# Fitting a minibinder to a GyrI-like domain

A phenylalanine sits on a helix at one side of this binding site, with a strand and several loops nearby. It belongs to the target, a GyrI-like small molecule binding domain-containing protein from Cytophagaceae. All structures and binding outcomes here come from computation, and none has been measured.

Target sequence: MQTKQAPPMTVLYYAADTTLKDLGQFWNVTAQGIYREANRLGIDITGPIYWVYYGVDSNPDTVFRLEVSLPVSEAIGQPEGFAFKDWEPFTCLTDLHLGPWENLHTTYSRLIPAVFEQGKQPTRIFREMYLNMDLKHPQNNVTEVQIGIA

The starting design is a helical minibinder of 91 residues: GKTEPERAMDAMVEILKELKERGASREEVKEHFREFYSEMKDAQKEYPALDMDSIDLDEILRAMDFSEDVFDVLAMILFIISLMVGALALQ

Folding the sequences together gives this model.
Amino acid sequence: MQTKQAPPMTVLYYAADTTLKDLGQFWNVTAQGIYREANRLGIDITGPIYWVYYGVDSNPDTVFRLEVSLPVSEAIGQPEGFAFKDWEPFTCLTDLHLGPWENLHTTYSRLIPAVFEQGKQPTRIFREMYLNMDLKHPQNNVTEVQIGIA
Amino acid sequence: GKTEPERAMDAMVEILKELKERGASREEVKEHFREFYSEMKDAQKEYPALDMDSIDLDEILRAMDFSEDVFDVLAMILFIISLMVGALALQ
């Protein structure tokens, strides 16, 4: 695990207000919809897809914002059902999660306590960067978890 | 109908709201979390997706001691546990 500052990026993103129970609904936009939109717009994809969680909060019943976010070279055209934004640099405590996403809690369980034990202040923004996304062989998945810090 | 872990989660959320509203002490927050943790550890016997062994109680209590806002620690730990409770809903 390490502290790092992720660089600024332009992203094409799909936004939803959702709960943890409903997250499975966003795999279709992650695997297919956002890539179809990037292709329709004729823009270059510059990195792996992210899930970004905003407003991770004291109430798990509270609707939070999810942004399924695809790094792109530039914001061109008029996206439909998607939007562009520029990410600022992102300071985070990060680690790699190897294997199935059903075990992601084990990686959060290492990172979240470490944020507080290091005397850092969380921003309540989490990012998951999907470095290898193999739905047929989930044991081969590689996901970088990033816990935003002030 | 909600499962036992889902009901325990709902109860802990209500406790968190009450503790935060009245500005409860760090020690009181820790005691409530110990009770919740024990309850969830017992429930994991019937719910395999509830991997409470991955949550180290002593490590969480230390994180609560180091944090500037104990309610942030509790909220973020509840997020982790919610990931596991969400997996129960898929079964």

Each new design alters the current lead, the best design so far, and is compared with it. Substitutions always refer to the binder.

## The rim around target F116

The first design makes S67D, which is expected to reduce affinity. This loop position touches target F116 as either serine or aspartate, but binder D72 loses its contact with that ring, and the salt bridge from binder E6 to target K21 disappears. A negative charge may sit poorly beside an aromatic surface, though that does not explain the broken salt bridge.

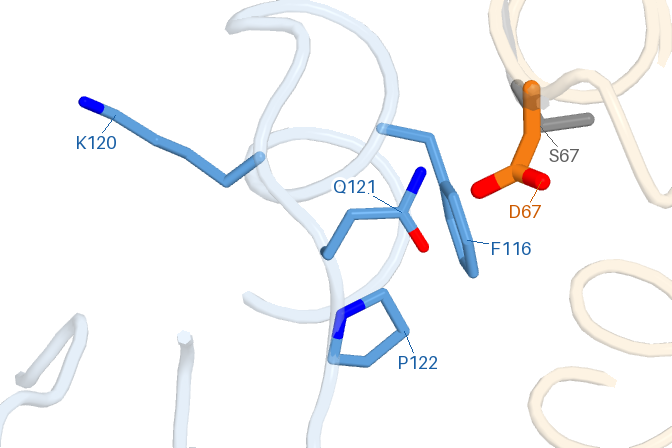
S67D near target F116, Q121 and P122, with the old side chain gray, the new one orange and target residues blue. In every panel, a dashed line is a polar contact in that particular model; the text counts only contacts that most of the models share.

A63G, in helix 3, is disfavored by the calculation. Alanine rests its methyl group against target F116, whereas glycine only grazes the ring, and binder D72 again loses touch with it. Glycine probably costs both nonpolar contact and helix stability.

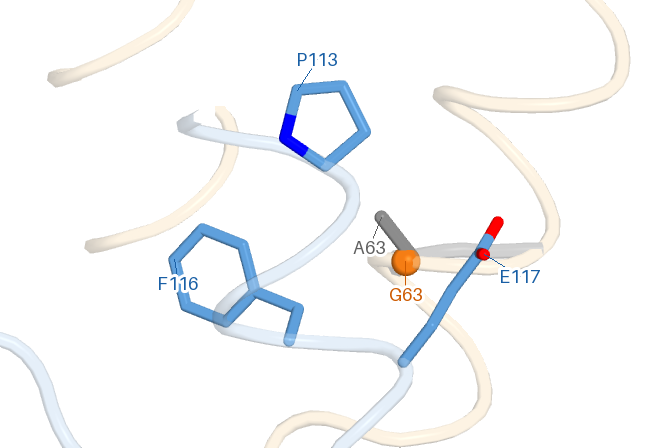
A63G beside target P113, F116 and E117.

## Helix 4 and the neighboring loop

With D72G and M76E together in helix 4, the modelled interaction gets much weaker. In the lead, D72 touches target F116, and M76 lies among target I112, F116, P122 and F126. The variant has no reliable bound arrangement. Burying a carboxylate in such nonpolar surroundings is a plausible cause, but the glycine could contribute too.

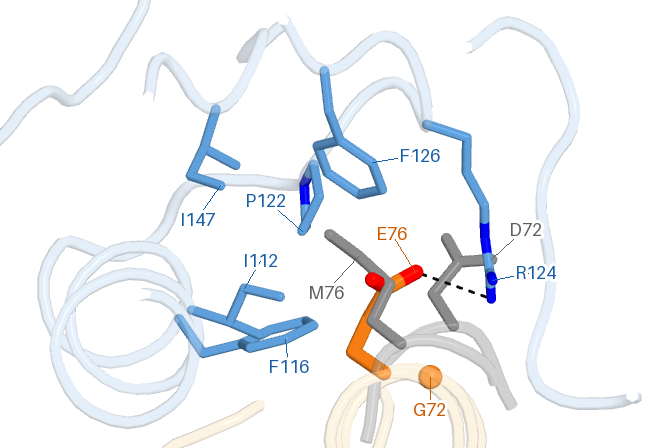
M76E and D72G with target I112, F116, P122, R124 and F126.

D51H comes out far behind in the prediction. The aspartate, in a binder loop, lies against target H105 and hydrogen-bonds to it. With histidine there, the binder cannot be placed with confidence, which suggests that a compact carboxylate suits H105 better than a second bulky ring.

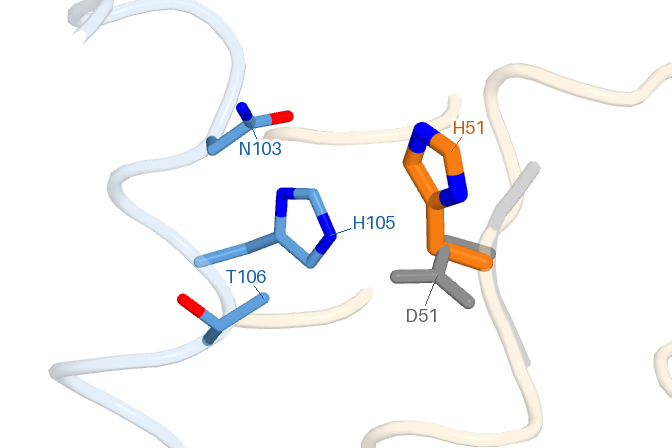
D51H near target N103, H105 and T106.

Pairing F79R with I80V is expected to reduce affinity sharply. Both sit in helix 4, where F79 contacts target L20, V56, Y108 and F126, and I80 contacts target H105, Y108 and I112. No dependable complex emerges. Arginine brings charge to a hydrophobic patch and valine shortens the neighboring side chain, so either could be responsible. The starting design is still the current lead.

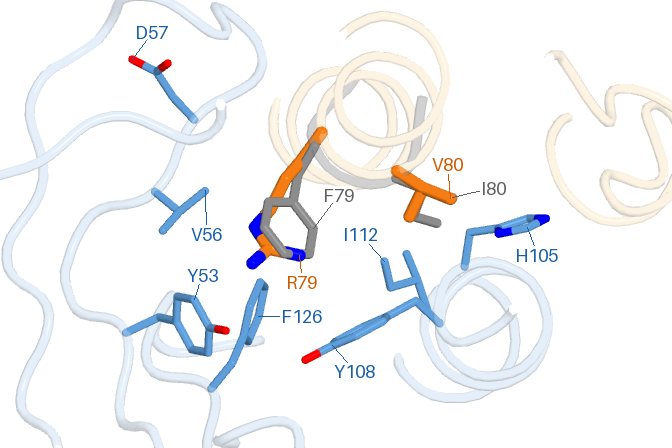
F79R and I80V among target V56, H105, Y108, I112 and F126.

## The target loop at S58 and the patch at Y108

V13N, in helix 1, is favored by the calculation. Valine simply leans on target N59 and P60. Asparagine keeps the N59 contact and hydrogen-bonds to both the backbone and the side chain of target S58, so its amide appears well matched to this polar loop. Elsewhere, binder M76 reaches target R124 and binder I80 reaches target S109, while binder F66 and S67 lose contact with target E117 and F116, respectively. This design becomes the current lead.

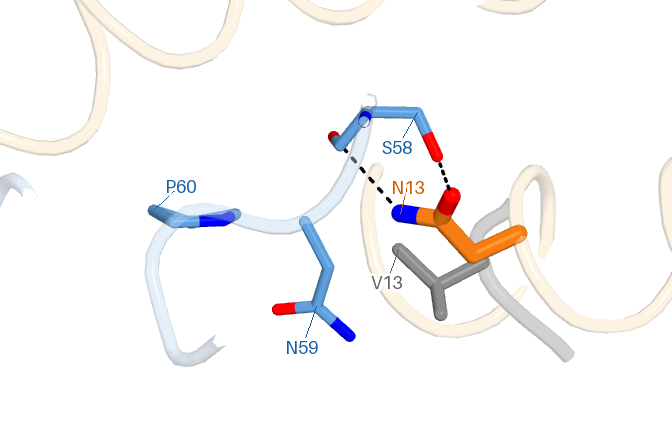
V13N beside target S58, N59 and P60.

A design combining N13L and D51N is far inferior by the score. Its binding mode is too uncertain for new contacts to be read. Leucine has no side-chain groups to make the hydrogen bonds to target S58, and asparagine removes the charge facing target H105. The two effects cannot be separated.

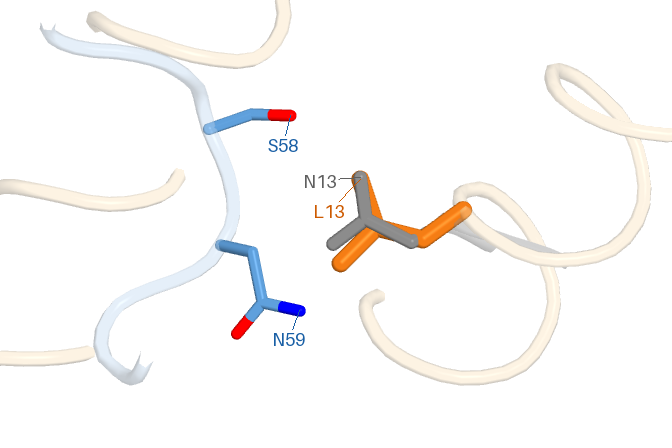
N13L next to target S58 and N59.

N13H alone also makes the modelled interaction much weaker. Histidine touches target N59 but loses the hydrogen bonds to S58. A new hydrogen bond from binder D72 to target Q121 and a restored contact between binder S67 and target F116 do not compensate. Polarity alone seems insufficient here, and the size and geometry of asparagine probably matter.

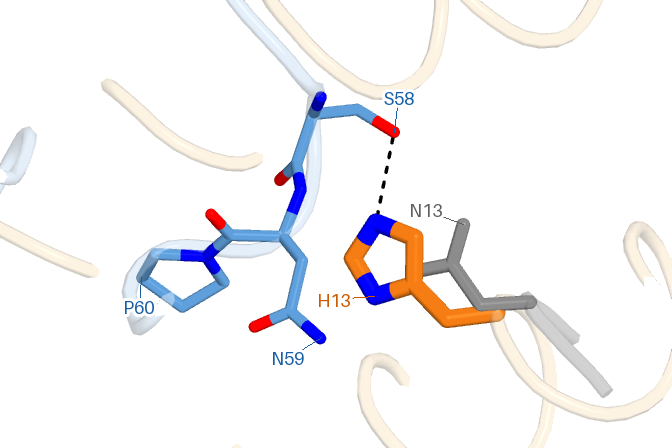
N13H with target S58, N59 and P60.

The helix 4 pair V73M and I80S is strongly disfavored by the calculation. Methionine keeps the contact valine made with target F116. Serine, however, reaches only Y108, where isoleucine also covered target H105, S109 and I112. Other contacts rearrange, with binder F79 leaving target I112 and binder D72 leaving target F116. Lost hydrophobic bulk at position 80 is the likelier cause, although it is not tested alone.

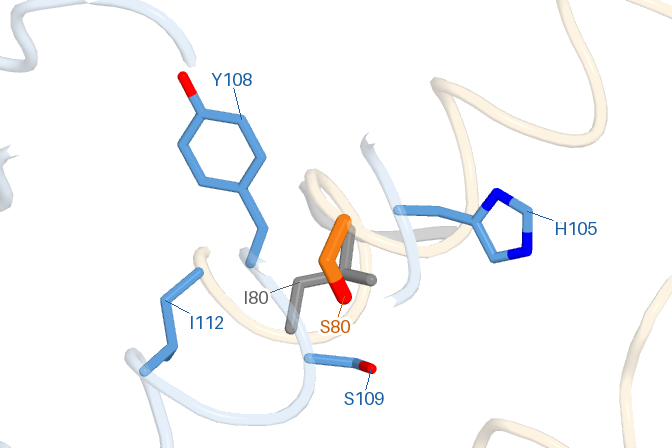
I80S facing target H105, Y108, S109 and I112.

## The edges of the site and the region around target R124

D72E with A87Q, both in helix 4, is expected to enhance affinity. By this point D72 touches target F116 and forms a salt bridge with target R124, and the longer glutamate preserves both. Glutamine reaches target E102, whereas alanine had no consistent partner. That added contact may help, as may glutamate's greater preference for helices, but neither substitution can take sole credit. Both join N13 in the current lead.

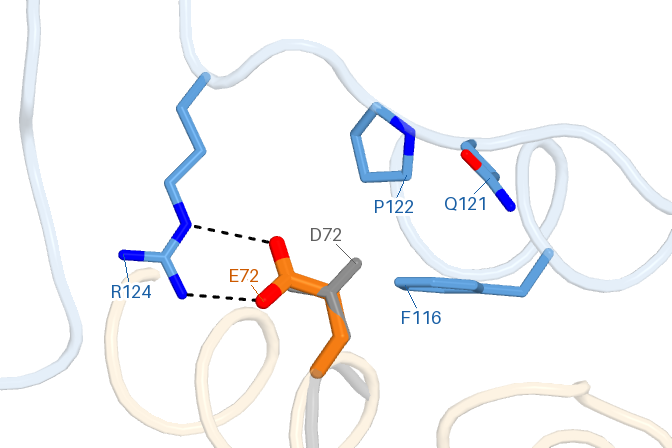
D72E near target F116, Q121, P122 and R124.

M9H together with A89I leaves predicted affinity essentially unchanged. Position 9, in helix 1, only brushes target S58 and P60 with either side chain. In helix 4, isoleucine makes less contact with target K21 than alanine did. These peripheral positions seem tolerant, and the substitutions are not kept.

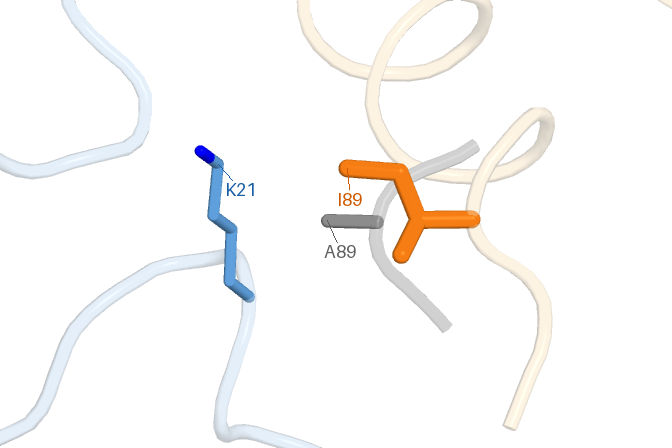
A89I beside target K21.

E59D combined with M76R falls far behind in the prediction. In helix 3, the shorter aspartate loses glutamate's contact with target P113 yet stays near the negative charge of target E117. Arginine 76 keeps methionine's contacts with target F116 and P122, adds I112, and hydrogen-bonds to the backbone of target P122 and T123. It also brings a positive charge close to target R124. Repulsion and the cost of burying charge may outweigh those bonds and a new salt bridge from binder R62 to target E117, though E59D may share the blame.

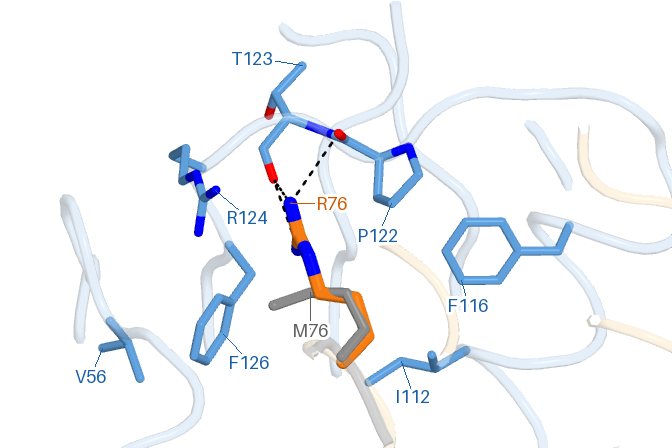
M76R among target I112, F116, P122, T123 and R124.

V73A with A75E, both in helix 4, comes out ahead in the prediction. Alanine 73 still touches target F116. Position 75, which as alanine only skimmed target S58 and R124, now lies against R124 and forms a salt bridge with it. Binder E72 gains contact with target P122 and binder M76 with target F126, while binder I60 leaves target P113. The charge pairing is an attractive explanation, but the smaller residue at 73 might also let the helix settle closer. Both substitutions enter the current lead.

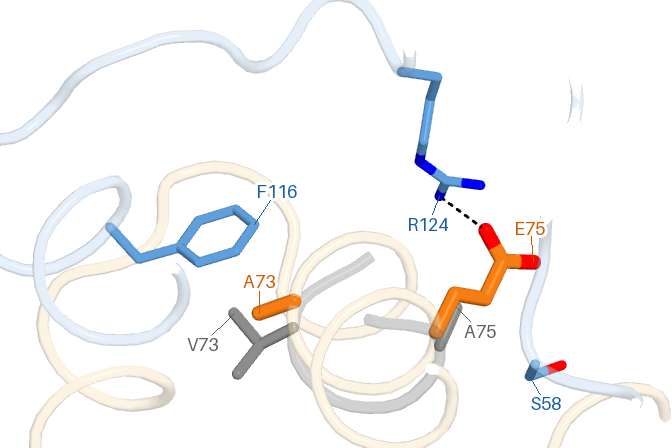
A75E and V73A with target S58, F116 and R124.

## Helices 2 and 3 and the target helix they flank

E59K scores about the same as the lead. Lysine keeps the contact with target P113 and removes the like-charge pairing with target E117, but forms no salt bridge. Charge at this position apparently matters little, and E59 stays.

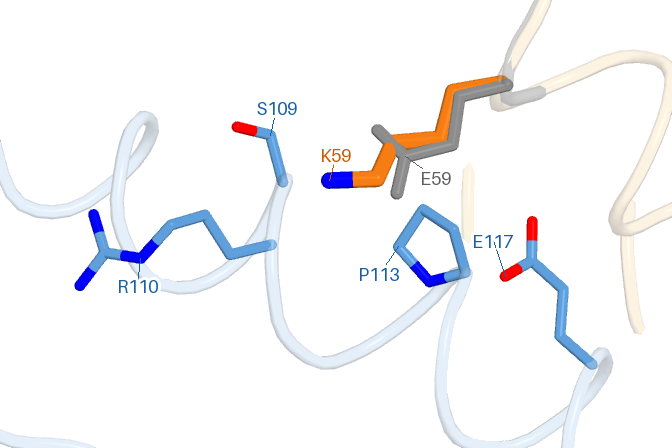
E59K near target S109, R110, P113 and E117.

When A63D accompanies M76R, the modelled interaction gets far weaker. In the lead, A63 touches target P113, and M76 nestles among target I112, F116, P122, R124 and F126. The variant yields no trustworthy placement. Each substitution puts charge against a largely nonpolar surface, so both are suspect.

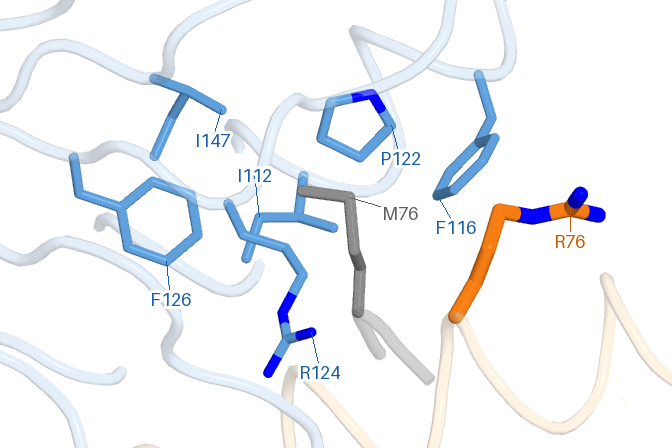
M76R with target I112, F116, P122, R124 and F126.

D42E, in helix 2, makes no appreciable difference to predicted affinity. Neither acid has a lasting contact with the target, so the extra length presumably has nothing to act on. The substitution is not kept.

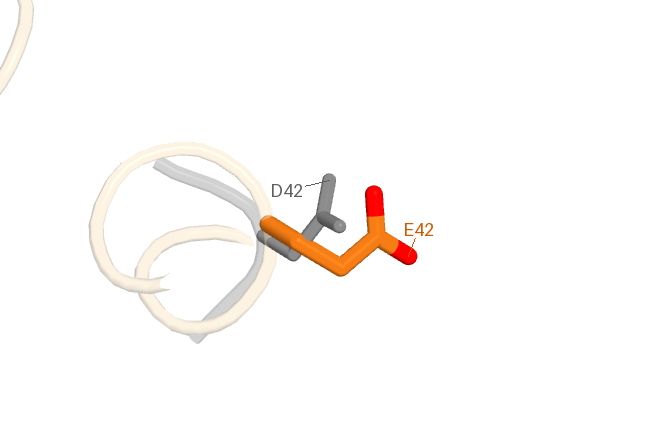
D42E, with no target residue close enough to be drawn.

## What the target asks of a binder

The best design overall carries V13N, D72E, V73A, A75E and A87Q. It is far superior to the start by the score, and its interface is predicted with confidence.

Final sequence: GKTEPERAMDAMNEILKELKERGASREEVKEHFREFYSEMKDAQKEYPALDMDSIDLDEILRAMDFSEDVFEALEMILFIISLMVGQLALQ

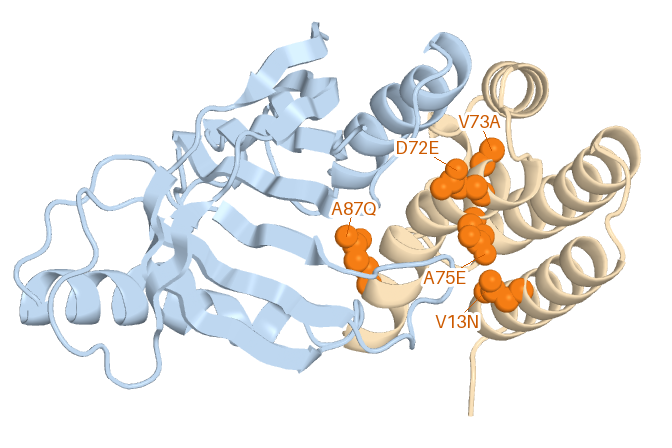
The final complex, with the target pale blue, the binder pale orange and the side chains that differ from the start as orange spheres.

The predictions favor a hydrophobic face on helix 4. Binder M76 fills the space by target I112, F116, P122 and F126, while binder F79, I80 and L83 cover the surface around target Y108. Every design that puts charge at 76 or 79, or shrinks 80, fares much worse, although each also carries another substitution.

Around that core, the calculations favor specific polar partners: asparagine at 13 for target S58 and aspartate at 51 for target H105. The best design also pairs glutamate 75 with target R124 and hydrogen-bonds glutamine 87 to the backbone of target E102, though neither is tested alone. Alanine suits position 63 and suffices at 73, while positions 9, 42 and 89 and the charge at 59 appear to offer little in the variants tried.

The predictions argue against histidine at 13 or 51, glycine at 63, aspartate at 67, and charged side chains within the hydrophobic core.